Mutational analysis of a minibinder designed against a PadR family regulator

The target was a PadR family transcriptional regulator from Kosmotogaceae.

Target sequence: MPFFRRGFGPGKGRGIARIWRAAFILLLLAEKPSHGYELASRLEEFELGSASIGQMGGIYRILTELEAEGLVMAEWDTSEPGPAKKNYRITAKGKMFLSRIADDFKNTKKILDRFIDRHDAIKDS

Starting binder sequence: DEIDEEELEKLVEKQMKKLKKAIEEYSEPERKFFKKNKPLIRKAYRKSIREMIKEAKEDGEELSDEDYVDLGLMVFDYLFFKDKKKQQ

Backbone model:
């Protein structure tokens, strides 16, 4: 998939689950800024694989790469007592990239629908 | 390409000490949670460290102490958050 050229492209050896996890992280941050631990919990809603705690290292790496690409930014949240915590938000560049991901997913959905329709037609013929 | 388990255990022990130090600046409920659930936190942190190392190796990147501490805080915050929700 061409929309992940630098850190998430096919040449990086990433599984489909990692590519989708990165896309959903961008989506969730577009809905609202979040701390990393909140993202892990919110990702569970999509049931994209192993339990979130077992994938926290991968989630951290995805956030690091998204920040390096300028698709998200971290802000220090000082609203609570104690040390500041990183709060992530999507950037304008990230929103543009998310739109391209959404378009790619729309095309993928069409392909999958055609596959399923042809499979189901075998039973009717 | 596989992680030496003895080296991983030494790394986890070192990083757990740093995580404990970082959490000492957290709230009393968070500090109590760490003390009470240290084995659970350590187990989750080890799994997360293994995954992070695997991903960094595939990216050809080195990891810093900051990466490990940041990951540890994220794991801790996740576990604390889940525990708070369970008690509500």
């Amino acid at each position: 998939m061409p929309f992940f050229r630098r850190g998430f492209g096919p040449g990086k050896g990433r599984g489909i689950a990692r590519i989708w996890r990165a896309a959903f992280i961008l989506l969730l941050l577009a809905e609202k800024p979040s701390h990393g631990y909140e993202l892990a919990s919110r990702l569970e809603e999509f049931e994209l694989g192993s339990a979130s705690i077992g994938q926290m290292g991968g989630i951290y790496r995805i956030l690091t790469e998204l920040e390096a690409e300028g698709l998200v930014m971290a802000e220090w949240d000082t609203s609570e007592p104690g040390p500041a915590k990183k709060n992530y938000r999507i950037t304008a560049k990230g929103k543009m990239f998310l739109s391209r991901i959404a378009d790619d997913f729309k095309n993928t959905k069409k392909i999958l629908d055609r596959f399923i329709d042809r499979h189901d037609a075998i039973k009717d013929s | 390409d596989e992680i030496d388990e003895e080296e991983l255990e030494k790394l986890v022990e070192k990083q757990m000490k740093k995580l404990k130090k970082a959490i000492e600046e957290y709230s009393e409920p968070e500090r109590k949670f760490f003390k009470k659930n240290k084995p659970l936190i350590r187990k989750a942190y080890r799994k997360s460290i293994r995954e992070m190392i695997k991903e960094a190796k595939e990216d050809g990147e080195e990891l810093s102490d900051e990466d490990y501490v940041d990951l540890g805080l994220m794991v801790f915050d996740y576990l604390f958050f889940k525990d708070k929700k369970k008690q509500q």

All structures and binding outcomes described here were predicted by computation, and none was measured in an experiment.

In trial 1, the binder mutation D70R in helix 3 left predicted binding about the same. The aspartate had rested against target Y60 and formed a salt bridge with target K86. Arginine kept the Y60 contact and reached target W76, but put a positive charge beside K86. The added contact may have offset the lost bridge. The mutation was not kept.

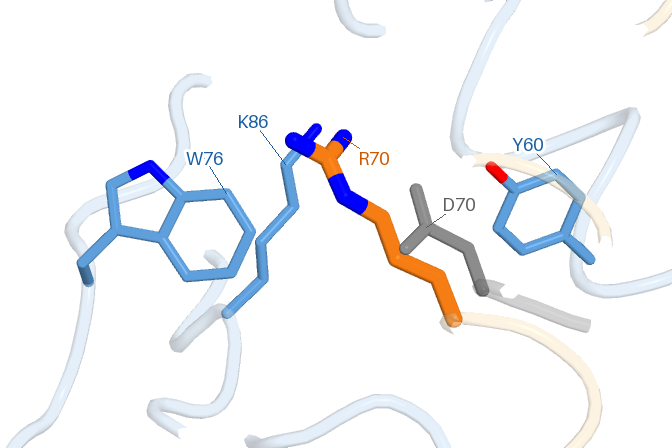
D70R beside target Y60, W76 and K86, with the old side chain in gray, the new one in orange and target residues in blue. Dashes in these pictures mark polar contacts in a single prediction; the text goes by what most predictions agree on, which may be fewer bonds.

Trial 2 made A44V in helix 2, with no appreciable change in computed binding. Both side chains touched target I53. Binder E51 gained hydrogen bonds to the backbone of target G57 and G58, while binder S48 lost its bond to the I53 backbone. The starting design was retained.

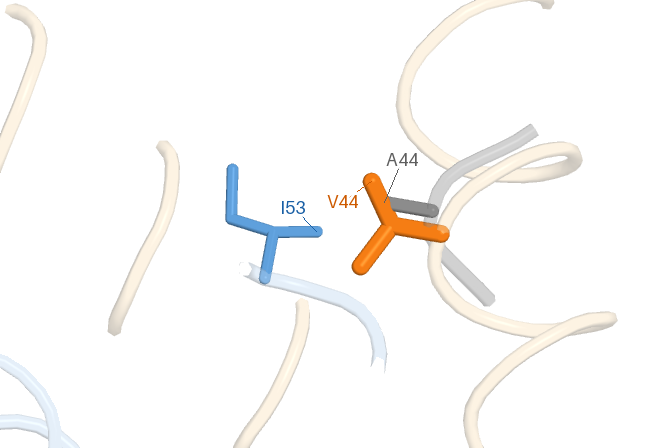
A44V beside target I53.

Trial 3 combined M52W, D67M and L79Y, and the modelled interaction became far weaker. Originally, binder M52 had lain across target G57, Y60 and R61, D67 had hydrogen-bonded to Y60, and L79 had touched target I53. The variant could not be placed reliably on the target, so no new contacts could explain the loss. It was discarded.

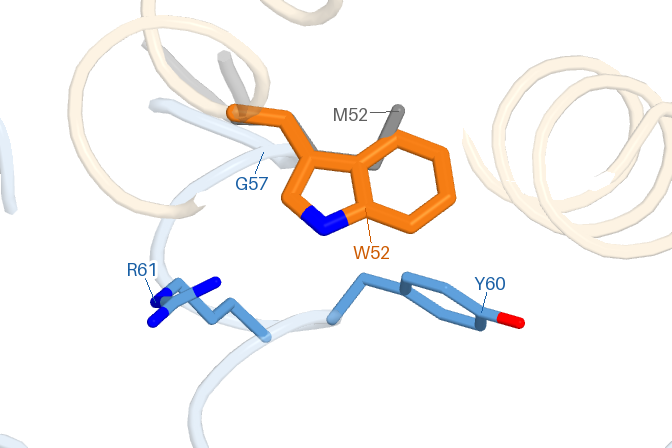
M52W with target G57, Y60 and R61.

In trial 4, E55P, E58K and D77K together weakened predicted binding and were dropped. Proline removed the salt bridge to target R18 and may have distorted helix 2, while K58 made no lasting contact. K77 found target E80, but replaced a salt bridge to target K85 with neighboring positive charges. These effects were not separated.

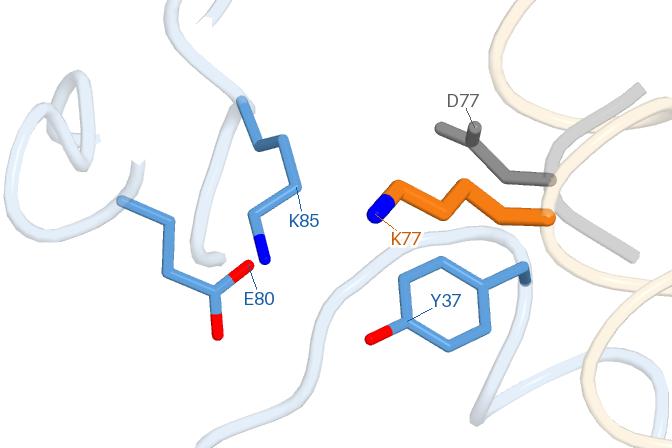
D77K with target Y37, E80 and K85.

Trial 5 paired K43E with D70E, and computed binding went up. Position 43 in helix 2 had no stable target contact before or after. E70 kept the salt bridge to target K86 and added a hydrogen bond to target Y60, plausibly because glutamate reaches farther than aspartate. Neither mutation was tested alone, and both entered the best design so far.

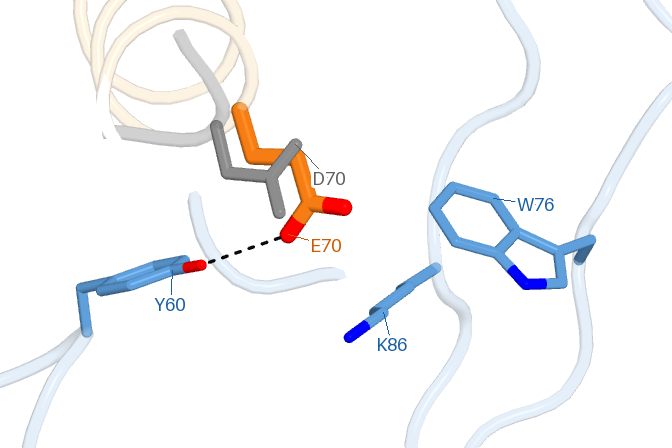
D70E with target Y60, W76 and K86.

In trial 6, E58H left the modelled interaction essentially unchanged and was not adopted. The glutamate had only grazed target K12, and histidine merely brushed target G13 and R14. This helix 2 position appeared too peripheral for the exchange to matter.

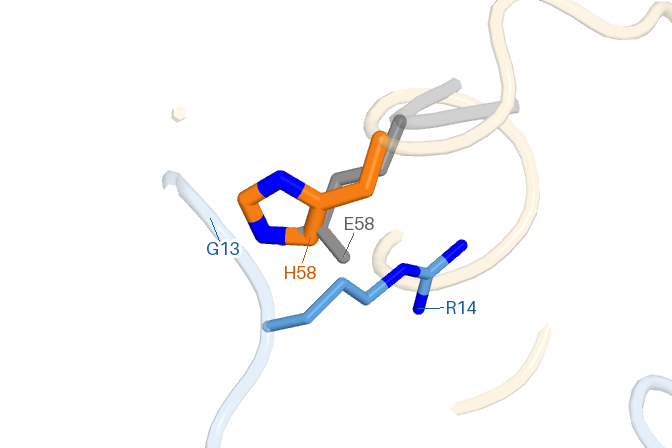
E58H near target G13 and R14.

Trial 7 introduced E30Y and E70K, and predicted binding was weaker. Binder position 30 was marginal to the interface with either residue. K70 still touched target Y60, but lost the hydrogen bond to it and the salt bridge to target K86. Since arginine had been tolerated in place of aspartate, losing the glutamate's bonds seemed a likelier cause than positive charge alone, although E30Y may have contributed. Neither was kept.

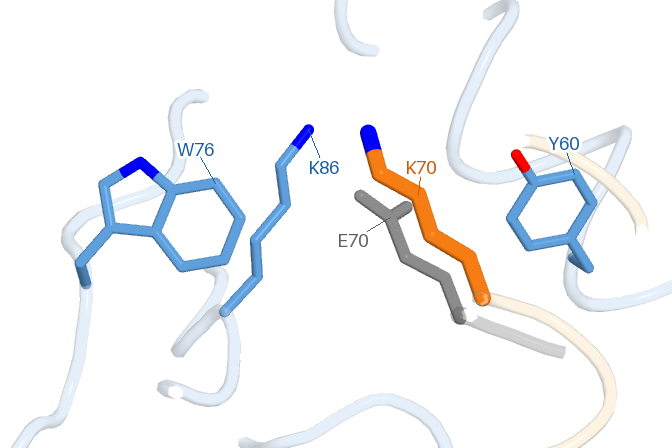
E70K with target Y60, W76 and K86.

Trial 8 introduced E25A, K47E and F81L, and the modelled interaction grew stronger. In helix 1, E25 had only skimmed the target loop at G82 and P83, whereas A25 settled against G82 with a hydrogen bond between the backbones. A small side chain may have eased this approach. E47 lightly touched target G54. L81 kept its contact with target Y37 but left target S41, which formed a hydrogen bond with binder K85. All three mutations were carried forward, with their individual contributions unresolved.

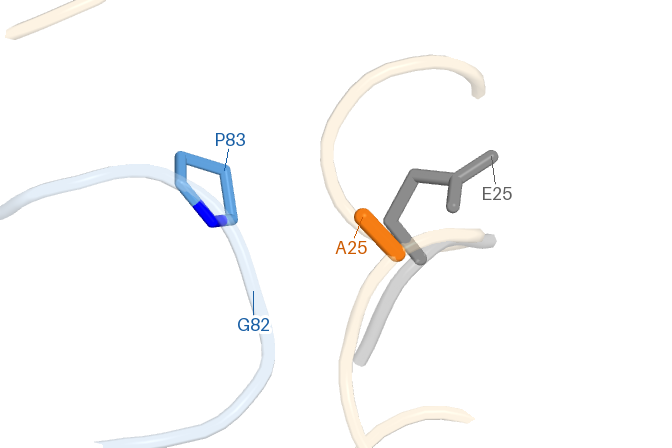
E25A beside target G82 and P83.

With Y26R, M52Q and E61T in trial 9, computed binding went down sharply. R26, in a binder loop, lost the tyrosine's contact with target G82 and brought a positive charge near target K85. Q52 hydrogen-bonded to target G57 and R61 but no longer touched target Y60, and T61 traded a salt bridge with R61 for hydrogen bonds. The new polar contacts apparently did not compensate, and the set was rejected.

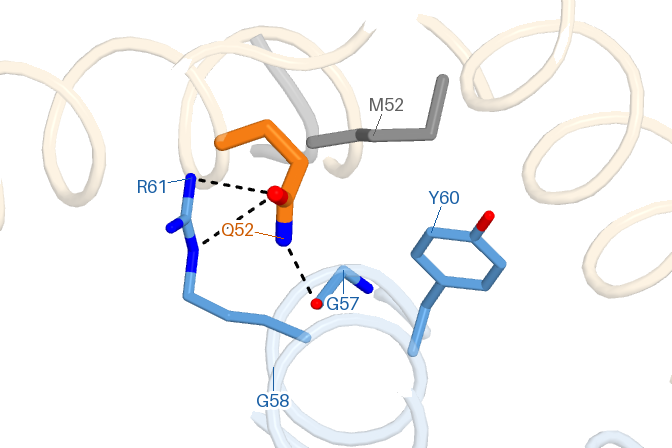
M52Q with target G57, G58, Y60 and R61.

Trial 10 placed E66R, E70K and D77E in helix 3, making predicted binding much weaker. Position 66 had no steady contact, K70 again lost the bonds to target Y60 and K86, and E77 touched target K85 without the former salt bridge. Binder A25 and Y26 also lost hold of target G82. The damage could not be assigned to one mutation, and none was retained.

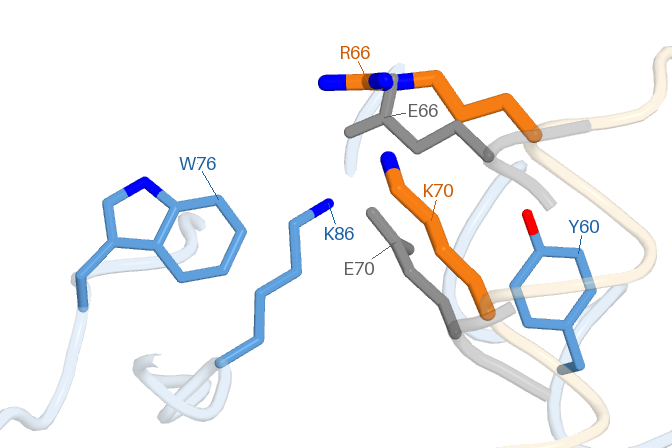
E70K and E66R with target Y60, W76 and K86.

In trial 11, A56D alone weakened the modelled interaction and was set aside. The helix 2 alanine had rested against target R61, and aspartate formed a salt bridge with it. However, binder A25 and Y26 lost packing against target G82, as did binder Y78 against target Y37. Because binder D59 and E61 already paired with R61, another carboxylate may have added little while crowding negative charges together.

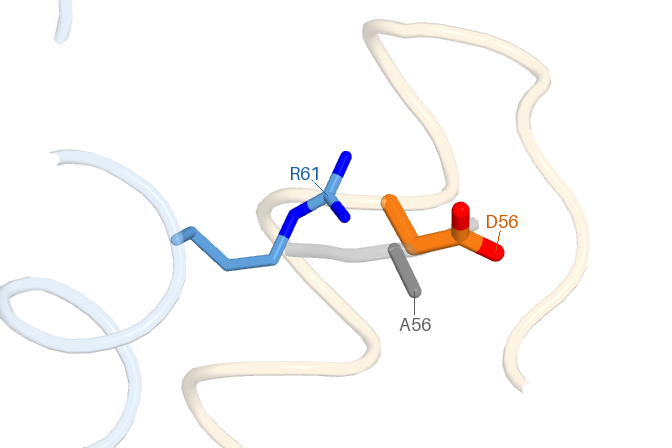
A56D beside target R61.

Trial 12 combined Y26R with M52E, and computed binding fell steeply. R26 hydrogen-bonded to the backbone of target P83 but again sat near the positive target K85. E52 retained contact with target G57 and R61 and lost target Y60. Together with trial 9, this suggested that the binder's tyrosine, its methionine or both supplied packing that more polar side chains could not replace. Both original residues were kept.

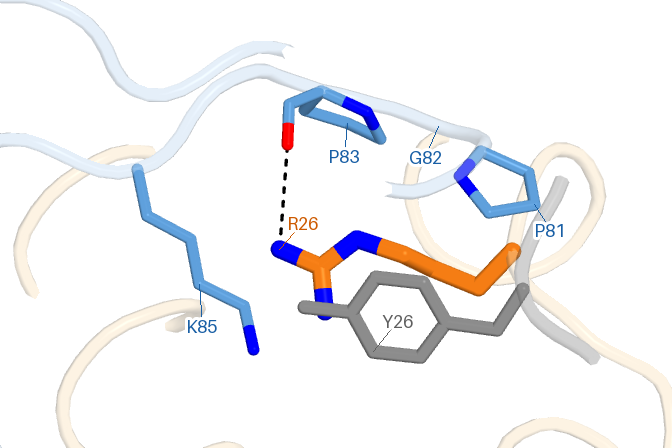
Y26R with target P81, G82, P83 and K85.

In trial 13, Q15E, A25G and E43K left predicted binding about level and were not carried forward. Binder positions 15 and 43 made no persistent contact. G25 lost the alanine's packing against target G82 but preserved the backbone hydrogen bond, which needs no side chain. The tolerated return to K43 suggested, without proving, that D70E had mattered more in trial 5.

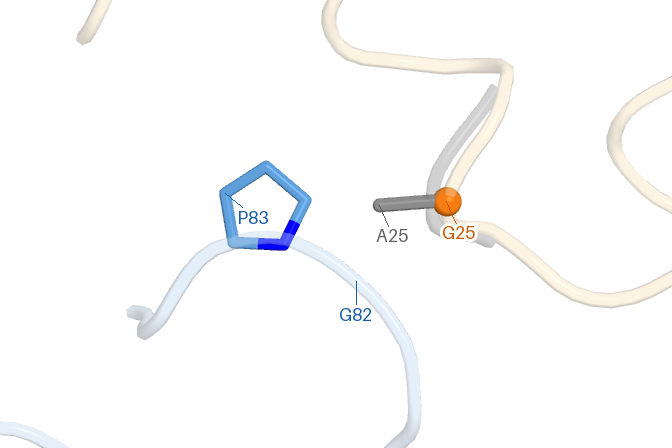
A25G beside target G82 and P83.

Trial 14 made S48Y and Y78I, and the modelled interaction was much weaker. Binder S48 had hydrogen-bonded to the backbone of target I53. Binder Y78 had nestled among target Y37, A40, S41, I53 and M56 and hydrogen-bonded to target E44. No dependable bound structure emerged for the variant, which was discarded. Crowding at 48 and an underfilled site at 78 were both plausible causes.

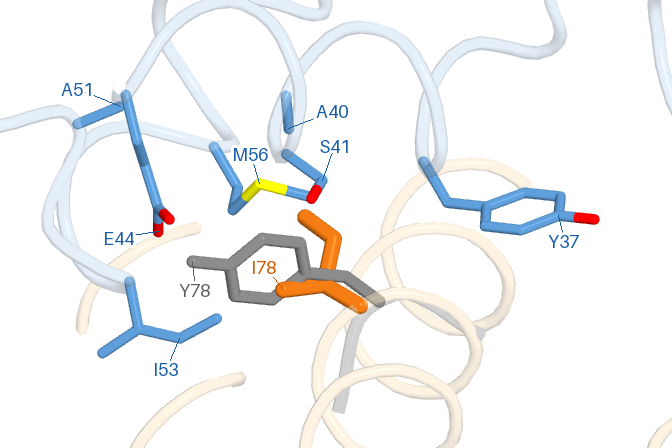
Y78I, overlaid on the earlier design's pose, with target Y37, A40, S41, E44, I53 and M56.

When trial 15 paired A56D with L73M, computed binding went down, and neither was kept. In helix 3, M73 touched target P83 as leucine had. D56 scarcely reached target R61 this time, and binder A25 and Y26 again lost contacts with target G82. The resemblance to trial 11 pointed to A56D as the likely cause.

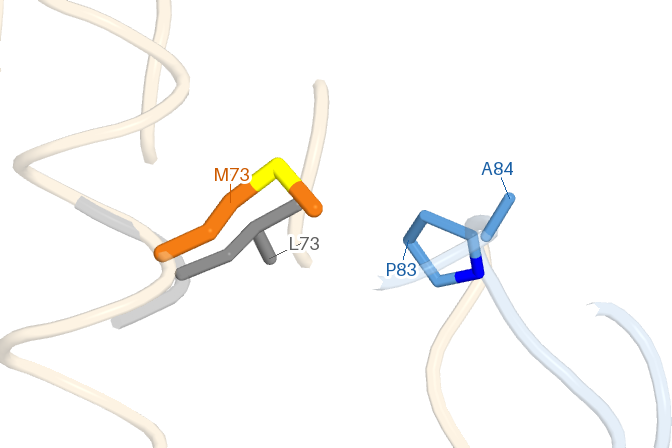
L73M beside target P83 and A84.

Trial 16 repeated A44V on the best design so far, and predicted binding was stronger. Valine remained against target I53, which binder E43 and E47 now also touched. Binder S48 exchanged its hydrogen bond to the I53 backbone for contact with target G54, and binder E51 lost its contacts with target Q55. Positions 43 and 47 had been lysines in trial 2, so the benefit of valine may have depended on its new neighbors. A44V was carried forward.

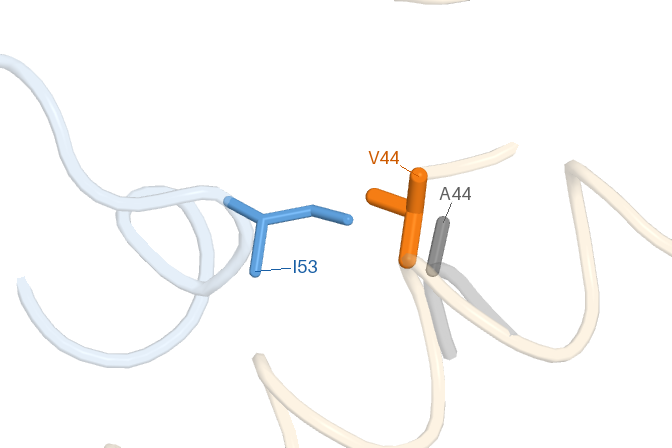
A44V with target I53.

In trial 17, A22L and E61D made little difference to the modelled interaction and were not adopted. L22 in helix 1 made fuller contact with target P83 than alanine had. D61, in a binder loop, kept the salt bridge to target R61 but lay near the negative target E65. Small gains and costs may have cancelled.

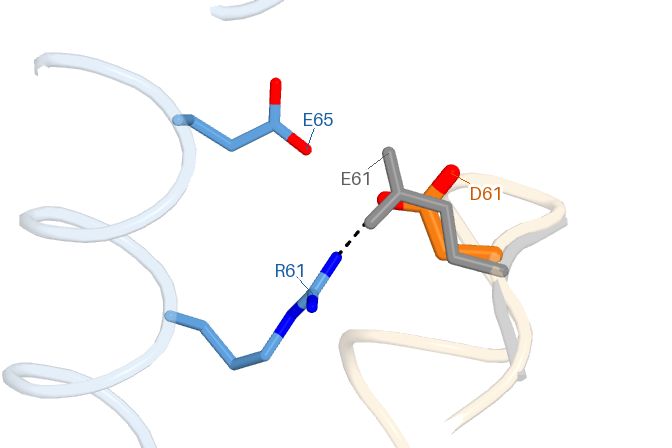
E61D with target R61 and E65.

Trial 18 tested E55D in helix 2, and computed binding held roughly steady. The shorter side chain preserved the salt bridges to target R14 and R18 and added one to target R61. This arginine-rich patch seemed to accept either acidic residue, and E55 was retained.

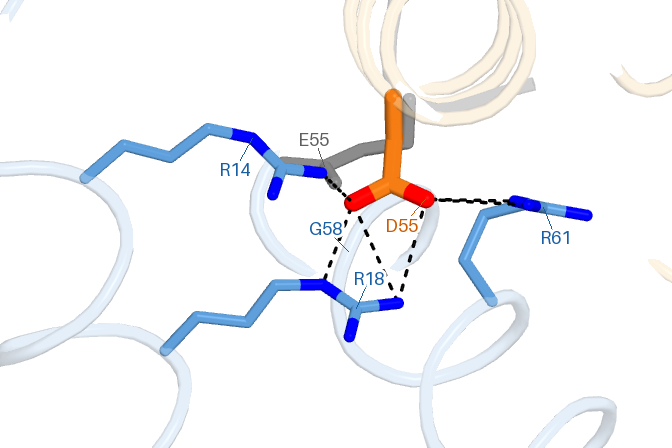
E55D with target R14, R18, G58 and R61.

Trial 19 made L71V and K85L in binder helix 3, leaving predicted binding about the same. V71 touched target Y60 instead of M56, and L85 lost the hydrogen bond to target S41. Binder E70 gained contact with target W76 but lost its bonds to target Y60 and K86. The contacts did not explain why these losses were tolerated. Neither mutation was kept.

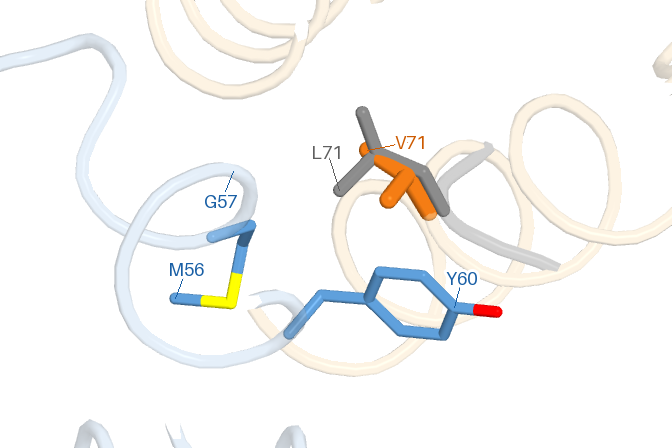
L71V with target M56, G57 and Y60.

The best design overall came from trial 16 and carried E25A, K43E, A44V, K47E, D70E and F81L. Its predicted binding was far stronger than that of the starting design, and its interface was modelled with confidence.

Final binder sequence: DEIDEEELEKLVEKQMKKLKKAIEAYSEPERKFFKKNKPLIREVYRESIREMIKEAKEDGEELSDEDYVELGLMVFDYLFLKDKKKQQ

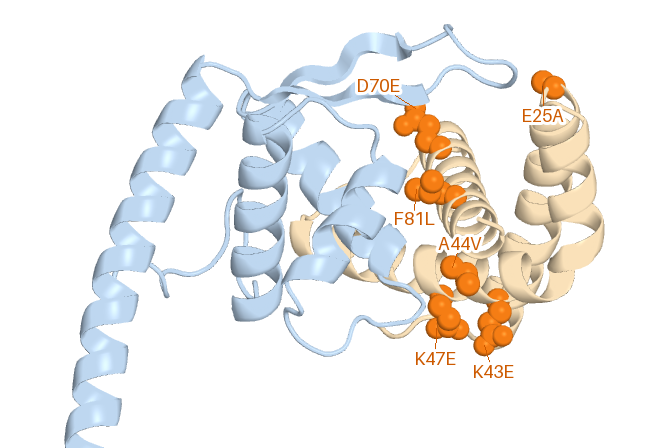
The final complex, with the target in pale blue, the binder in pale orange and side chains that differ from the start as orange spheres.

Taken together, the predictions favored a nonpolar and aromatic center on binder helices 2 and 3. M52, L71, M74, V75, Y78 and L81 covered the target surface around Y37, M56 and Y60, although M74 and V75 were never varied. V44 met target I53 and helped only in the later design, which included E43 and E47. At the target's G82 and P83 loop, the favored arrangement was a small residue at binder position 25, bonded through its backbone, followed by tyrosine at 26.

Around this center, the predictions favored acidic binder residues facing basic target residues: E55, D59 and E61 toward the patch of R14, R18 and R61, D77 toward K85, and E70 toward K86, within hydrogen-bonding reach of Y60. Aspartate was tolerated at binder positions 55 and 61, but position 56 did better as alanine, so an extra salt bridge was not necessarily a gain. The other cautions came from combined mutations and were less certain. They argued against arginine at 26, proline at 55, lysine at 70 or 77, a bulky residue at 48, a polar or very large replacement for M52, and loss of the tyrosine at 78.